# Mutational analysis of a nanobody designed against Synaptopodin 2-like protein

The target is Synaptopodin 2-like protein.

Target sequence: MGIGDYVCVTIGGGAPWGFRLQGGKEHKQPLQVTKVRKKSKACRAGLCEGDELISINSKPCSELTHSEAMQLIDGSSETLQILIKR

Starting nanobody (VHH) binder, numbered sequentially along the chain: EVQLVESGGGLVQAGGSLRLSCVASGIIPENSLLAWYRQPPGNERDWVATILIGQPAYADSVKGRFTVSRDNAKNTLYLQMNSLEPEDTATYYCWDFIREIWGQGTLVTVSS

Modelled complex:
Amino acid sequence: MGIGDYVCVTIGGGAPWGFRLQGGKEHKQPLQVTKVRKKSKACRAGLCEGDELISINSKPCSELTHSEAMQLIDGSSETLQILIKR
Amino acid sequence: EVQLVESGGGLVQAGGSLRLSCVASGIIPENSLLAWYRQPPGNERDWVATILIGQPAYADSVKGRFTVSRDNAKNTLYLQMNSLEPEDTATYYCWDFIREIWGQGTLVTVSS
């Protein structure tokens, strides 16, 4: 029971993906989804408010400031692979 | 209880190559995020490389020189290290993000 619910969410179609984050390494807080826009690519892929991001395109979120995470997300051209802990 | 055991470390001259292995004592799920970290002497552990479902990611300092891979049939994570530099000297650890377990480490020493 110590593993938690890990889900790999793959969002297609390119930016904008339709979600917002808070947190990051510089704030010593986990990256978490704060908003998911209705009918967005992120919403259709199953991303939910409160999801904690563990990796973005396999890069661990513990290594990312908020702005680095946003740059990586916005720079993804066709697909965005996110591992989340729910 | 799953354990991770690293091997393949040793002493190598600058410009040389090593291949590290990390063997798990149990089945690691295919969707596990597996990573290599390294701890230089007297320093904190630094992220080196990660792999999730065949997609690797690398720290800038090792891009183009290191390759991470995994063999699910053998429950083994690999790190191929080429063009080694003295700055790569560290104890290398594998890490499983889901199970939150570390290996014991394997020492890599790169001499000039």

All structures and effects on binding described here are computed, and none has been measured.

## Round 1: p.Ile98Trp

The CDR3 mutation p.Ile98Trp ranks far worse than the starting design, which serves as the first parent. Binder Ile98 rests against target Ile3 and Tyr6, whereas the tryptophan variant cannot be placed reliably on the target. The indole ring may be too bulky for this site.

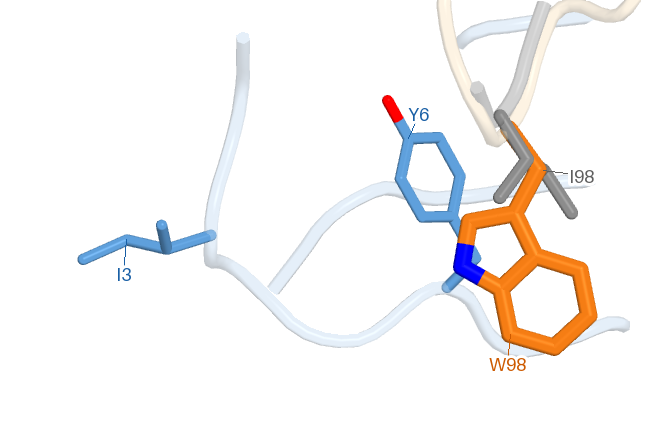
Binder mutation p.Ile98Trp beside target Ile3 and Tyr6, with the old side chain in gray, the new one in orange and target residues in blue. Each close-up shows one of several predicted models, with close polar atoms joined by dashes; the description keeps to bonds found in a majority of the models.

## Round 2: p.Leu33Ile

In CDR1, p.Leu33Ile is predicted to weaken binding. The parent's Leu33 lies against target Ser55 and Leu83, both in strands, and the variant has no dependable binding mode. Because the two side chains match in size and are both nonpolar, the likely issue is shape: isoleucine branches closer to the backbone.

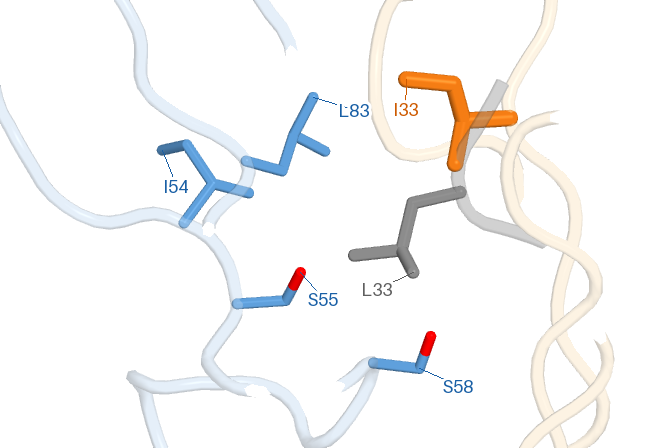
Mutation p.Leu33Ile with target Ile54, Ser55, Ser58 and Leu83.

## Round 3: p.Asn31Ser/p.Leu52Val

The pair p.Asn31Ser/p.Leu52Val scores below the parent. In CDR1, Asn31 only grazes target Tyr6 and Leu83, and Ser31 makes no consistent contact. In CDR2, Leu52 meets target Gln81, while the shorter Val52 lies against target Ser58 and forms a backbone hydrogen bond with it.

Nearby, binder Thr50 gains a hydrogen bond to the target Ser58 backbone and binder Gln55 reaches target Gln81, but binder Leu33 loses target Ser55. The new hydrogen bonds bring no net benefit, and the cost cannot be assigned to either mutation alone.

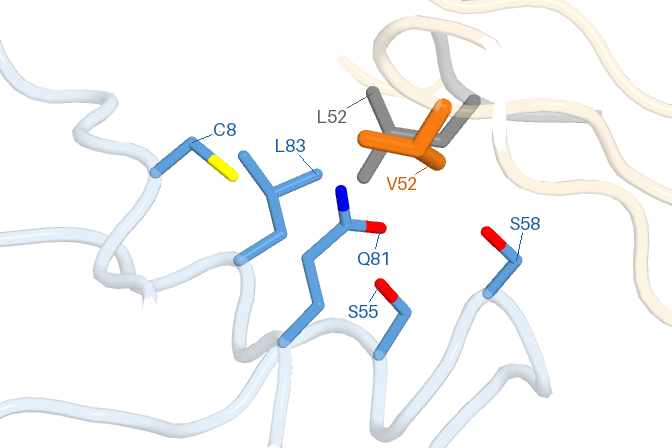
Mutation p.Leu52Val with target Cys8, Ser58, Gln81 and Leu83.

## Round 4: p.Ile98Met

Predicted affinity is essentially unchanged with p.Ile98Met, and the parent is retained. Binder Met98 keeps the contact with target Tyr6 but gives up target Ile3, while binder Gln55 gains a hydrogen bond to target Gln81. A flexible chain apparently fits where the large, rigid tryptophan does not.

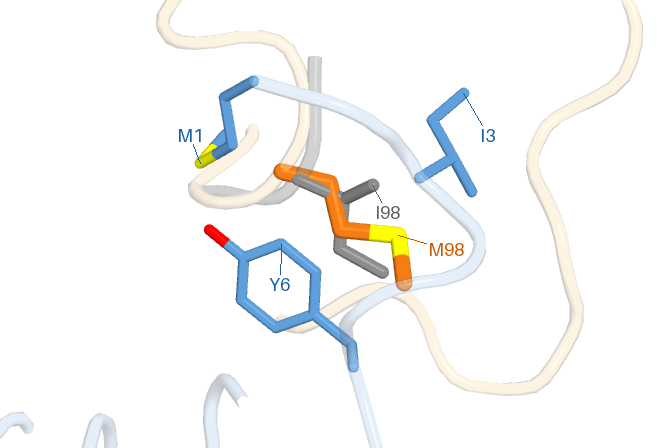
Mutation p.Ile98Met with target Met1, Ile3 and Tyr6.

## Round 5: p.Thr50Ser

The CDR2 mutation p.Thr50Ser is predicted to strengthen binding. Binder Thr50 simply rests against target Ser58, whereas Ser50 hydrogen-bonds to the backbone of that loop residue. Removing the methyl group may let the hydroxyl approach at a better angle. Binder Leu33 also shifts from target Ser55 and Leu83 to target Ser58. This variant becomes the parent.

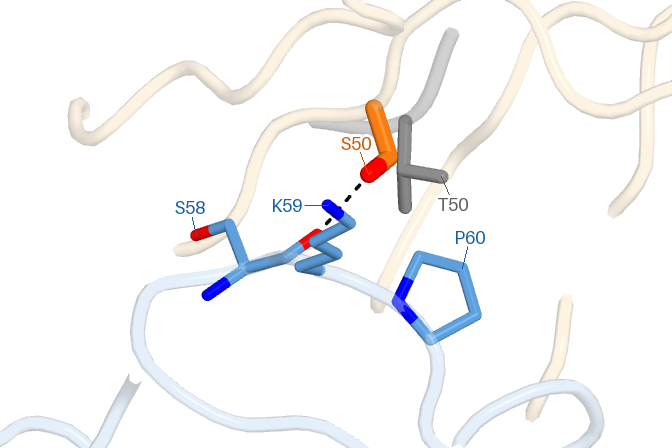
Mutation p.Thr50Ser with target Ser58, Lys59 and Pro60.

## Round 6: p.Ser50Lys/p.Ile51Arg

With p.Ser50Lys/p.Ile51Arg, predicted affinity is far lower. In the parent, Ser50 bonds to the target Ser58 backbone and Ile51 only brushes the same residue. The variant yields no reliable complex. Two long, positively charged side chains could crowd the target loop and repel its Lys59, although their separate effects are unresolved.

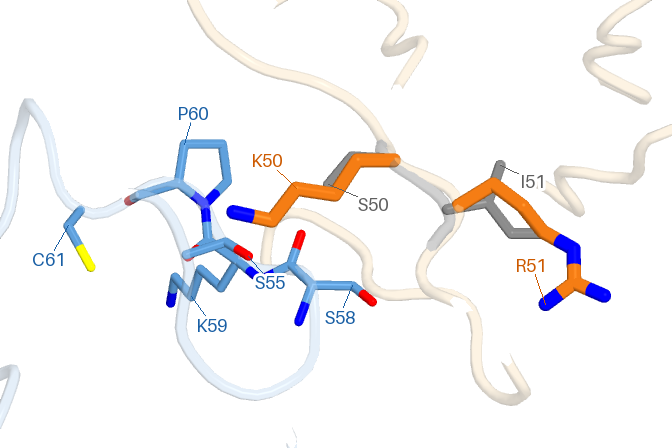
Variant p.Ser50Lys/p.Ile51Arg superimposed on the parent's pose, with target Ser58, Lys59 and Pro60.

## Round 7: p.Ile51Leu

The single mutation p.Ile51Leu ranks far worse than the parent. Binder Ile51 has only marginal contact with target Ser58, yet with leucine the binder's placement becomes uncertain. The contacts do not explain so large an effect. One possibility is that isoleucine supports the shape of CDR2 from within the nanobody.

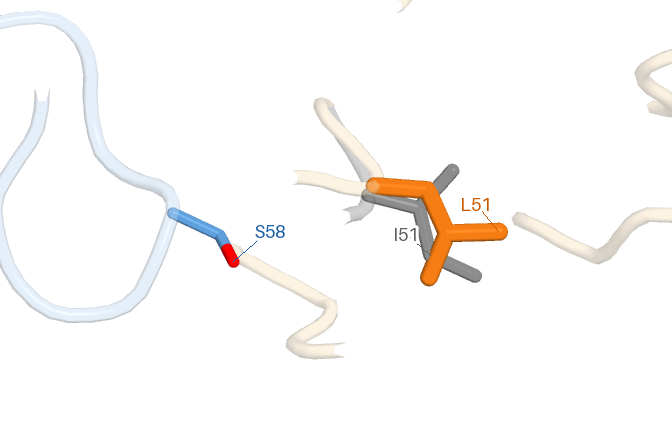
Variant p.Ile51Leu superimposed on the parent's pose, with target Ser58.

## Round 8: p.Ser50Asp

Introducing p.Ser50Asp is predicted to diminish binding sharply. The hydrogen bond from binder Ser50 to the target Ser58 backbone disappears, Asp50 finds no lasting partner, and the binder docks differently. A carboxylate is costly to remove from water and cannot donate a hydrogen bond as a hydroxyl does, which probably makes it a poor match here.

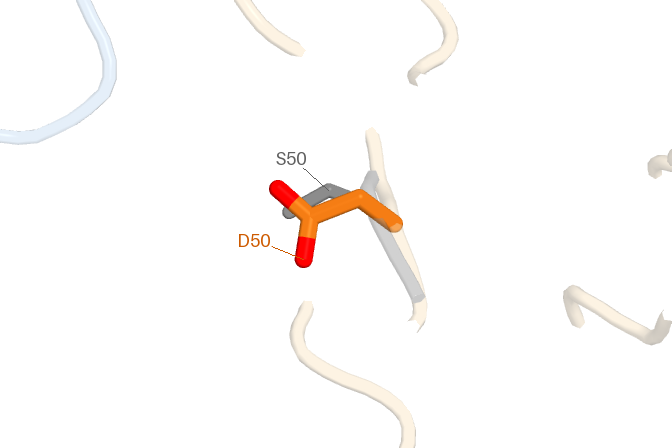
Mutation p.Ser50Asp, with the parent superimposed on the variant's pose.

## Round 9: p.Leu52Met/p.Ile53Met

The CDR2 pair p.Leu52Met/p.Ile53Met scores above the parent. Before the change, binder Leu52 contacts target Cys8 and Gln81, and binder Ile53 contacts target Cys8. Afterward, Met52 lies against target Cys8 and Leu83, keeping the backbone hydrogen bond to target Ser58, while Met53 takes over target Gln81. Binder Leu33 and Ile98 also gain contact with target Leu83.

Flexible, unbranched methionines may conform better to this strand surface and let the binder close around its exposed leucine. Neither mutation can be credited alone, and both join Ser50 in the new parent.

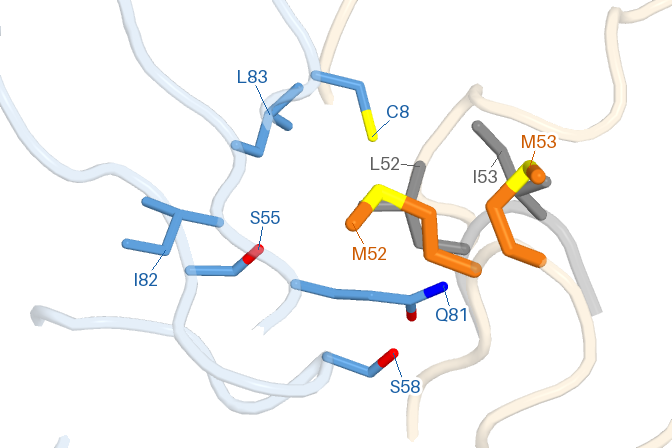
Mutations p.Leu52Met/p.Ile53Met with target Cys8, Ser58, Gln81 and Leu83.

## Round 10: p.Phe97Gln

In CDR3, p.Phe97Gln is predicted to weaken binding greatly. Binder Phe97 sits against target Ile54 and Pro60 and makes a backbone hydrogen bond to target Tyr6. Gln97 still reaches Ile54 and both touches and hydrogen-bonds to Tyr6, but loses Pro60.

Binder Leu33 moves from target Leu83 to Ser55 and Pro60, binder Ile98 trades target Leu83 for Ile3, and binder Met52 loses target Cys8. A polar amide seems unable to replace the aromatic ring on this nonpolar patch.

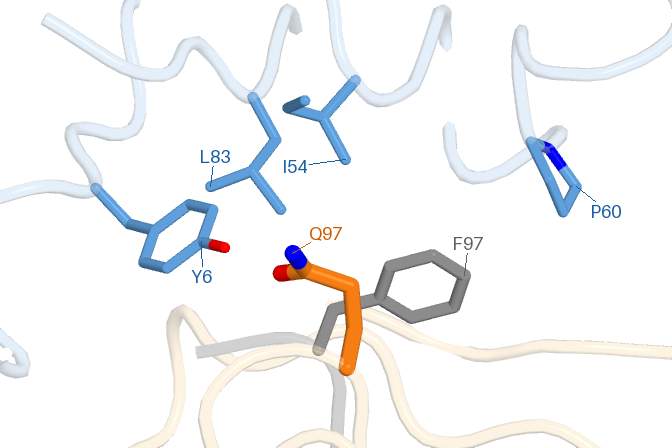
Mutation p.Phe97Gln with target Tyr6, Ile54, Pro60 and Leu83.

## Round 11: p.Ser50Ile/p.Tyr58Phe

The combination p.Ser50Ile/p.Tyr58Phe scores far below the parent, and no trustworthy binding mode emerges. Isoleucine adds bulk and lacks the hydroxyl through which binder Ser50 bonds to the target Ser58 backbone. Binder Tyr58 merely skims target Lys59, so position 50 is the likelier cause, although this round does not isolate it.

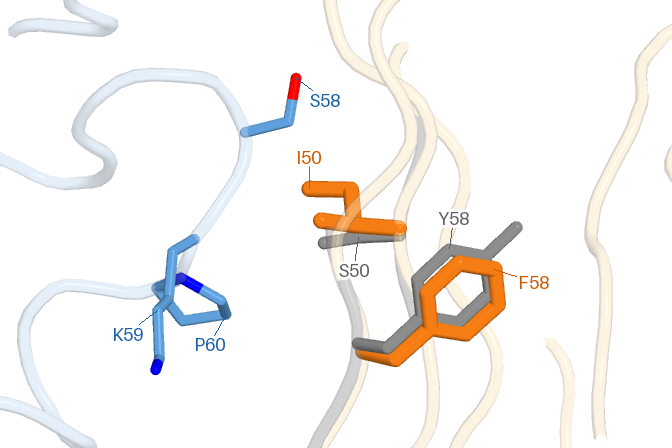
Variant p.Ser50Ile/p.Tyr58Phe superimposed on the parent's pose, with target Ser58, Lys59 and Pro60.

## Round 12: p.Leu33His

Predicted affinity is lower with p.Leu33His. Binder Leu33 spans target Ser58 and Leu83, while His33 keeps only Leu83. Binder Met52 loses target Leu83, and binder Met53 moves from target Gln81 to Cys8. The flat, polar imidazole may fit less well than leucine and disturb the neighboring methionines.

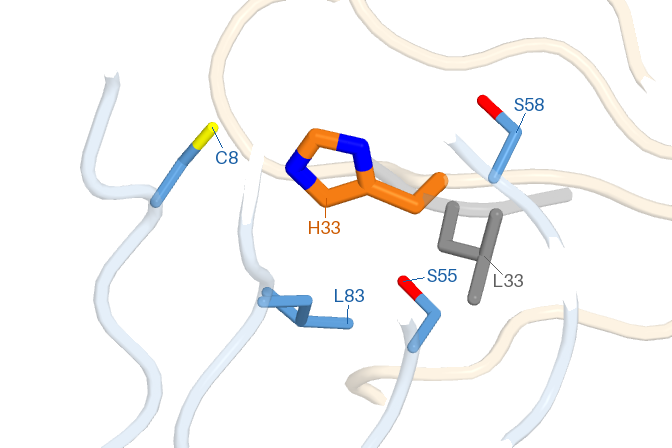
Mutation p.Leu33His with target Cys8, Ser55, Ser58 and Leu83.

## Round 13: p.Ala57Ile/p.Tyr58Arg

The double mutant p.Ala57Ile/p.Tyr58Arg ranks far worse. Binder Ile57 contacts target Ser58 and Lys59, as Ala57 does, while binder Arg58 loses the tyrosine's faint contact with Lys59. Further away, binder Leu33 and Met52 lose target Leu83 and Cys8, respectively. Bulk at position 57 could wedge the surfaces apart, and arginine could repel the target lysine; either or both may contribute.

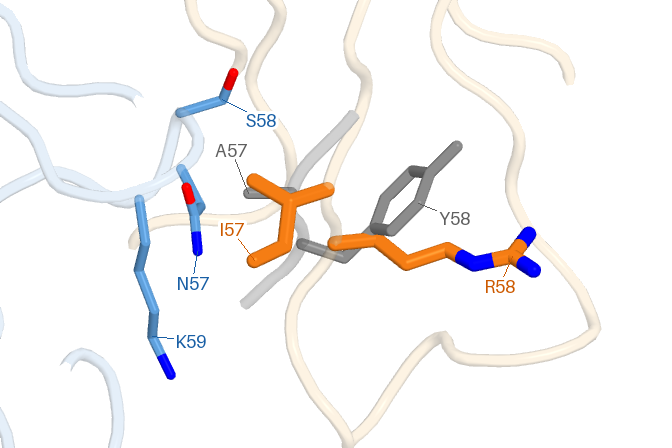
Mutations p.Ala57Ile/p.Tyr58Arg with target Asn57, Ser58 and Lys59.

## Round 14: p.Ala57Asp

The mutation p.Ala57Asp is predicted to diminish binding. Binder Asp57 retains the alanine's contacts with target Ser58 and Lys59 and adds a salt bridge to the lysine, so the contacts alone do not account for the result. The ion pair may not repay the cost of partly burying a charged group where a methyl group fits.

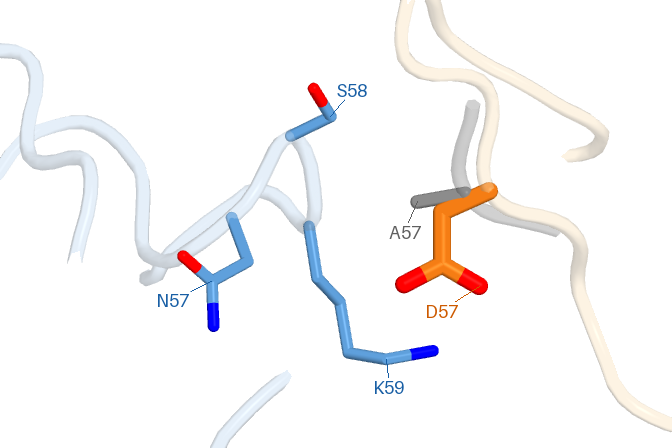
Mutation p.Ala57Asp with target Asn57, Ser58 and Lys59.

## Round 15: p.Phe97Ile/p.Ile98Met

Together, p.Phe97Ile/p.Ile98Met score below the parent. Binder Ile97 keeps target Ile54 but loses target Pro60 and the backbone hydrogen bond to target Tyr6. Binder Met98 stays on Tyr6 and exchanges target Leu83 for Ile3, and binder Leu33 also loses Leu83.

Because p.Ile98Met is neutral in the starting design, the change at position 97 is the more probable cause. Nonpolar character alone seems insufficient there without the reach of the phenyl ring.

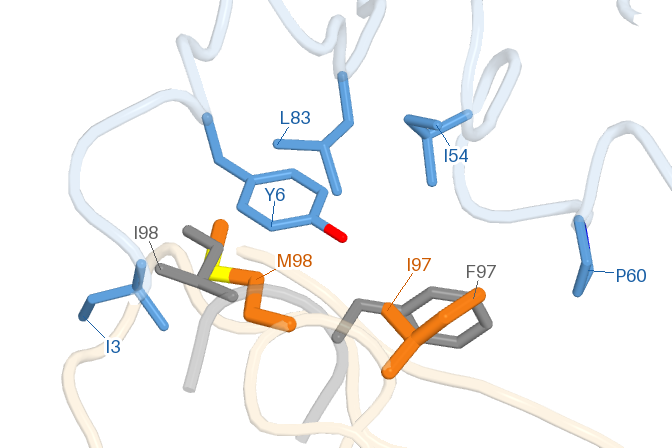
Mutations p.Phe97Ile/p.Ile98Met with target Ile3, Tyr6, Ile54, Pro60 and Leu83.

## Round 16: p.Pro56Ser

The p.Pro56Ser variant ranks about level with the parent and is not carried forward. Proline and serine at this CDR2 position both make only glancing contact with target Asn57 and Ser58. The proline's rigid ring therefore appears dispensable.

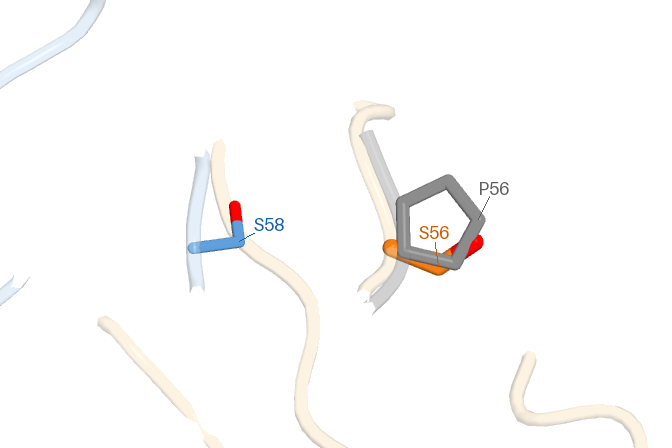
Mutation p.Pro56Ser with target Ser58.

## Round 17: p.Tyr58Pro

With p.Tyr58Pro, predicted affinity stays about the same, and the parent is kept. Binder Tyr58 lightly touches target Lys59, while Pro58 has no persistent contact. The tyrosine seems to contribute little, which adds to the suspicion that binder positions 50 and 57 drive the losses in rounds 11 and 13.

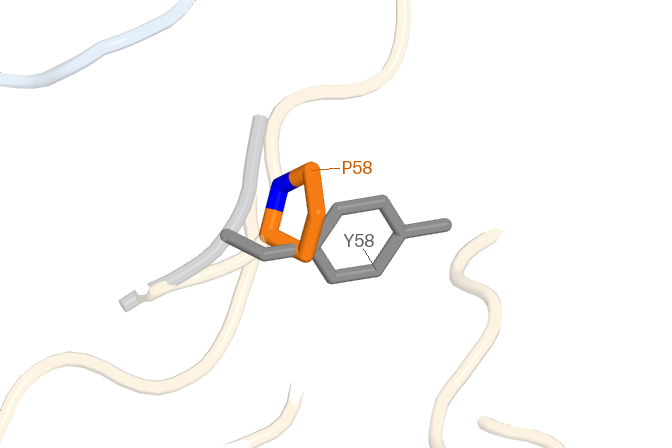
Close-up of binder mutation p.Tyr58Pro.

## Round 18: p.Leu33Ser

The CDR1 mutation p.Leu33Ser is predicted to weaken binding severely. Where binder Leu33 presses against target Ser58 and Leu83, Ser33 hardly reaches target Ser55 and Leu83. Binder Ser50 settles against target Ser58, and binder Met53 moves from target Gln81 to Cys8. Serine probably leaves a gap over the target leucine, consistent with a larger penalty than for isoleucine or histidine.

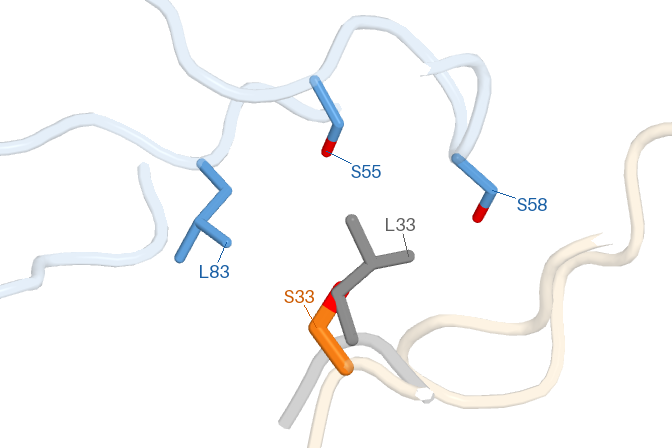
Mutation p.Leu33Ser with target Ser55, Ser58 and Leu83.

## Round 19: p.Tyr58Phe/p.Ile98Asn

The pair p.Tyr58Phe/p.Ile98Asn is predicted to boost binding, and both mutations are kept. Binder Phe58 lacks even the tyrosine's slight contact with target Lys59, and binder Asn98 lies against target Tyr6 and Leu83 just as Ile98 does. These contacts leave the gain unexplained, and neither mutation is tested alone. A compact polar side chain may suit position 98 if the site is partly exposed to water.

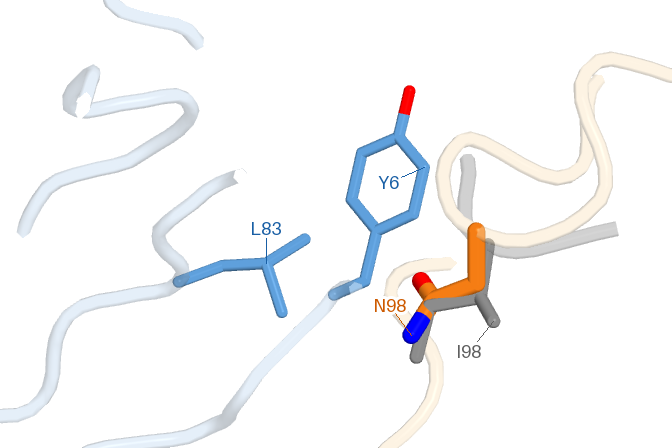
Mutation p.Ile98Asn with target Tyr6 and Leu83.

## Final design: p.Thr50Ser/p.Leu52Met/p.Ile53Met/p.Tyr58Phe/p.Ile98Asn

The best design overall combines the mutations of rounds 5, 9 and 19. It ranks far better than the starting design, and its interface is predicted with confidence.

Final sequence: EVQLVESGGGLVQAGGSLRLSCVASGIIPENSLLAWYRQPPGNERDWVASIMMGQPAFADSVKGRFTVSRDNAKNTLYLQMNSLEPEDTATYYCWDFNREIWGQGTLVTVSS

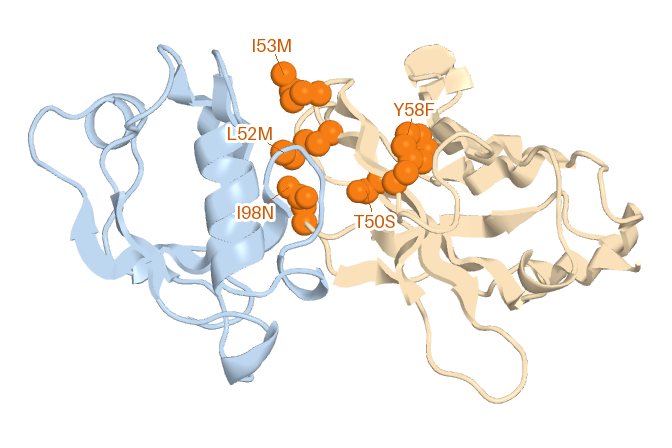
The final complex, with the target in pale blue, the binder in pale orange and side chains that differ from the start as orange spheres.

## What the target wants from a binder

At the target loop from Asn57 to Pro60, the predictions favor small side chains and hydrogen bonds involving the backbone. Binder Ser50, Met52 and Gln55 all bond to target Ser58, and binder Ala57 fits against target Ser58 and Lys59. Framework Trp47, which is never varied, covers target Lys59, Pro60 and Glu63.

On the adjoining strands, the predictions favor nonpolar side chains of particular shapes. Leucine is preferred at binder position 33, over target Leu83, and phenylalanine at 97, across target Ile54 and Pro60. Methionines at binder positions 52 and 53 are favored as a pair over target Cys8, Gln81 and Leu83. Binder position 98 accepts medium-sized residues, polar or nonpolar, beside target Tyr6. In the final model, binder Asn31 also meets target Cys8, and binder Glu100 forms a hydrogen bond to target Tyr6 and a salt bridge with target Lys85, although the value of these contacts is untested.

Binder positions 56 and 58 tolerate some change, but light contact does not guarantee tolerance, and Ile51 is best kept. The predictions disfavor tryptophan at 98 and every tested replacement of Leu33 or Phe97. They also disfavor aspartate at 50 or 57, even where it adds a salt bridge, and, on the evidence of paired mutations, bulky side chains at either position.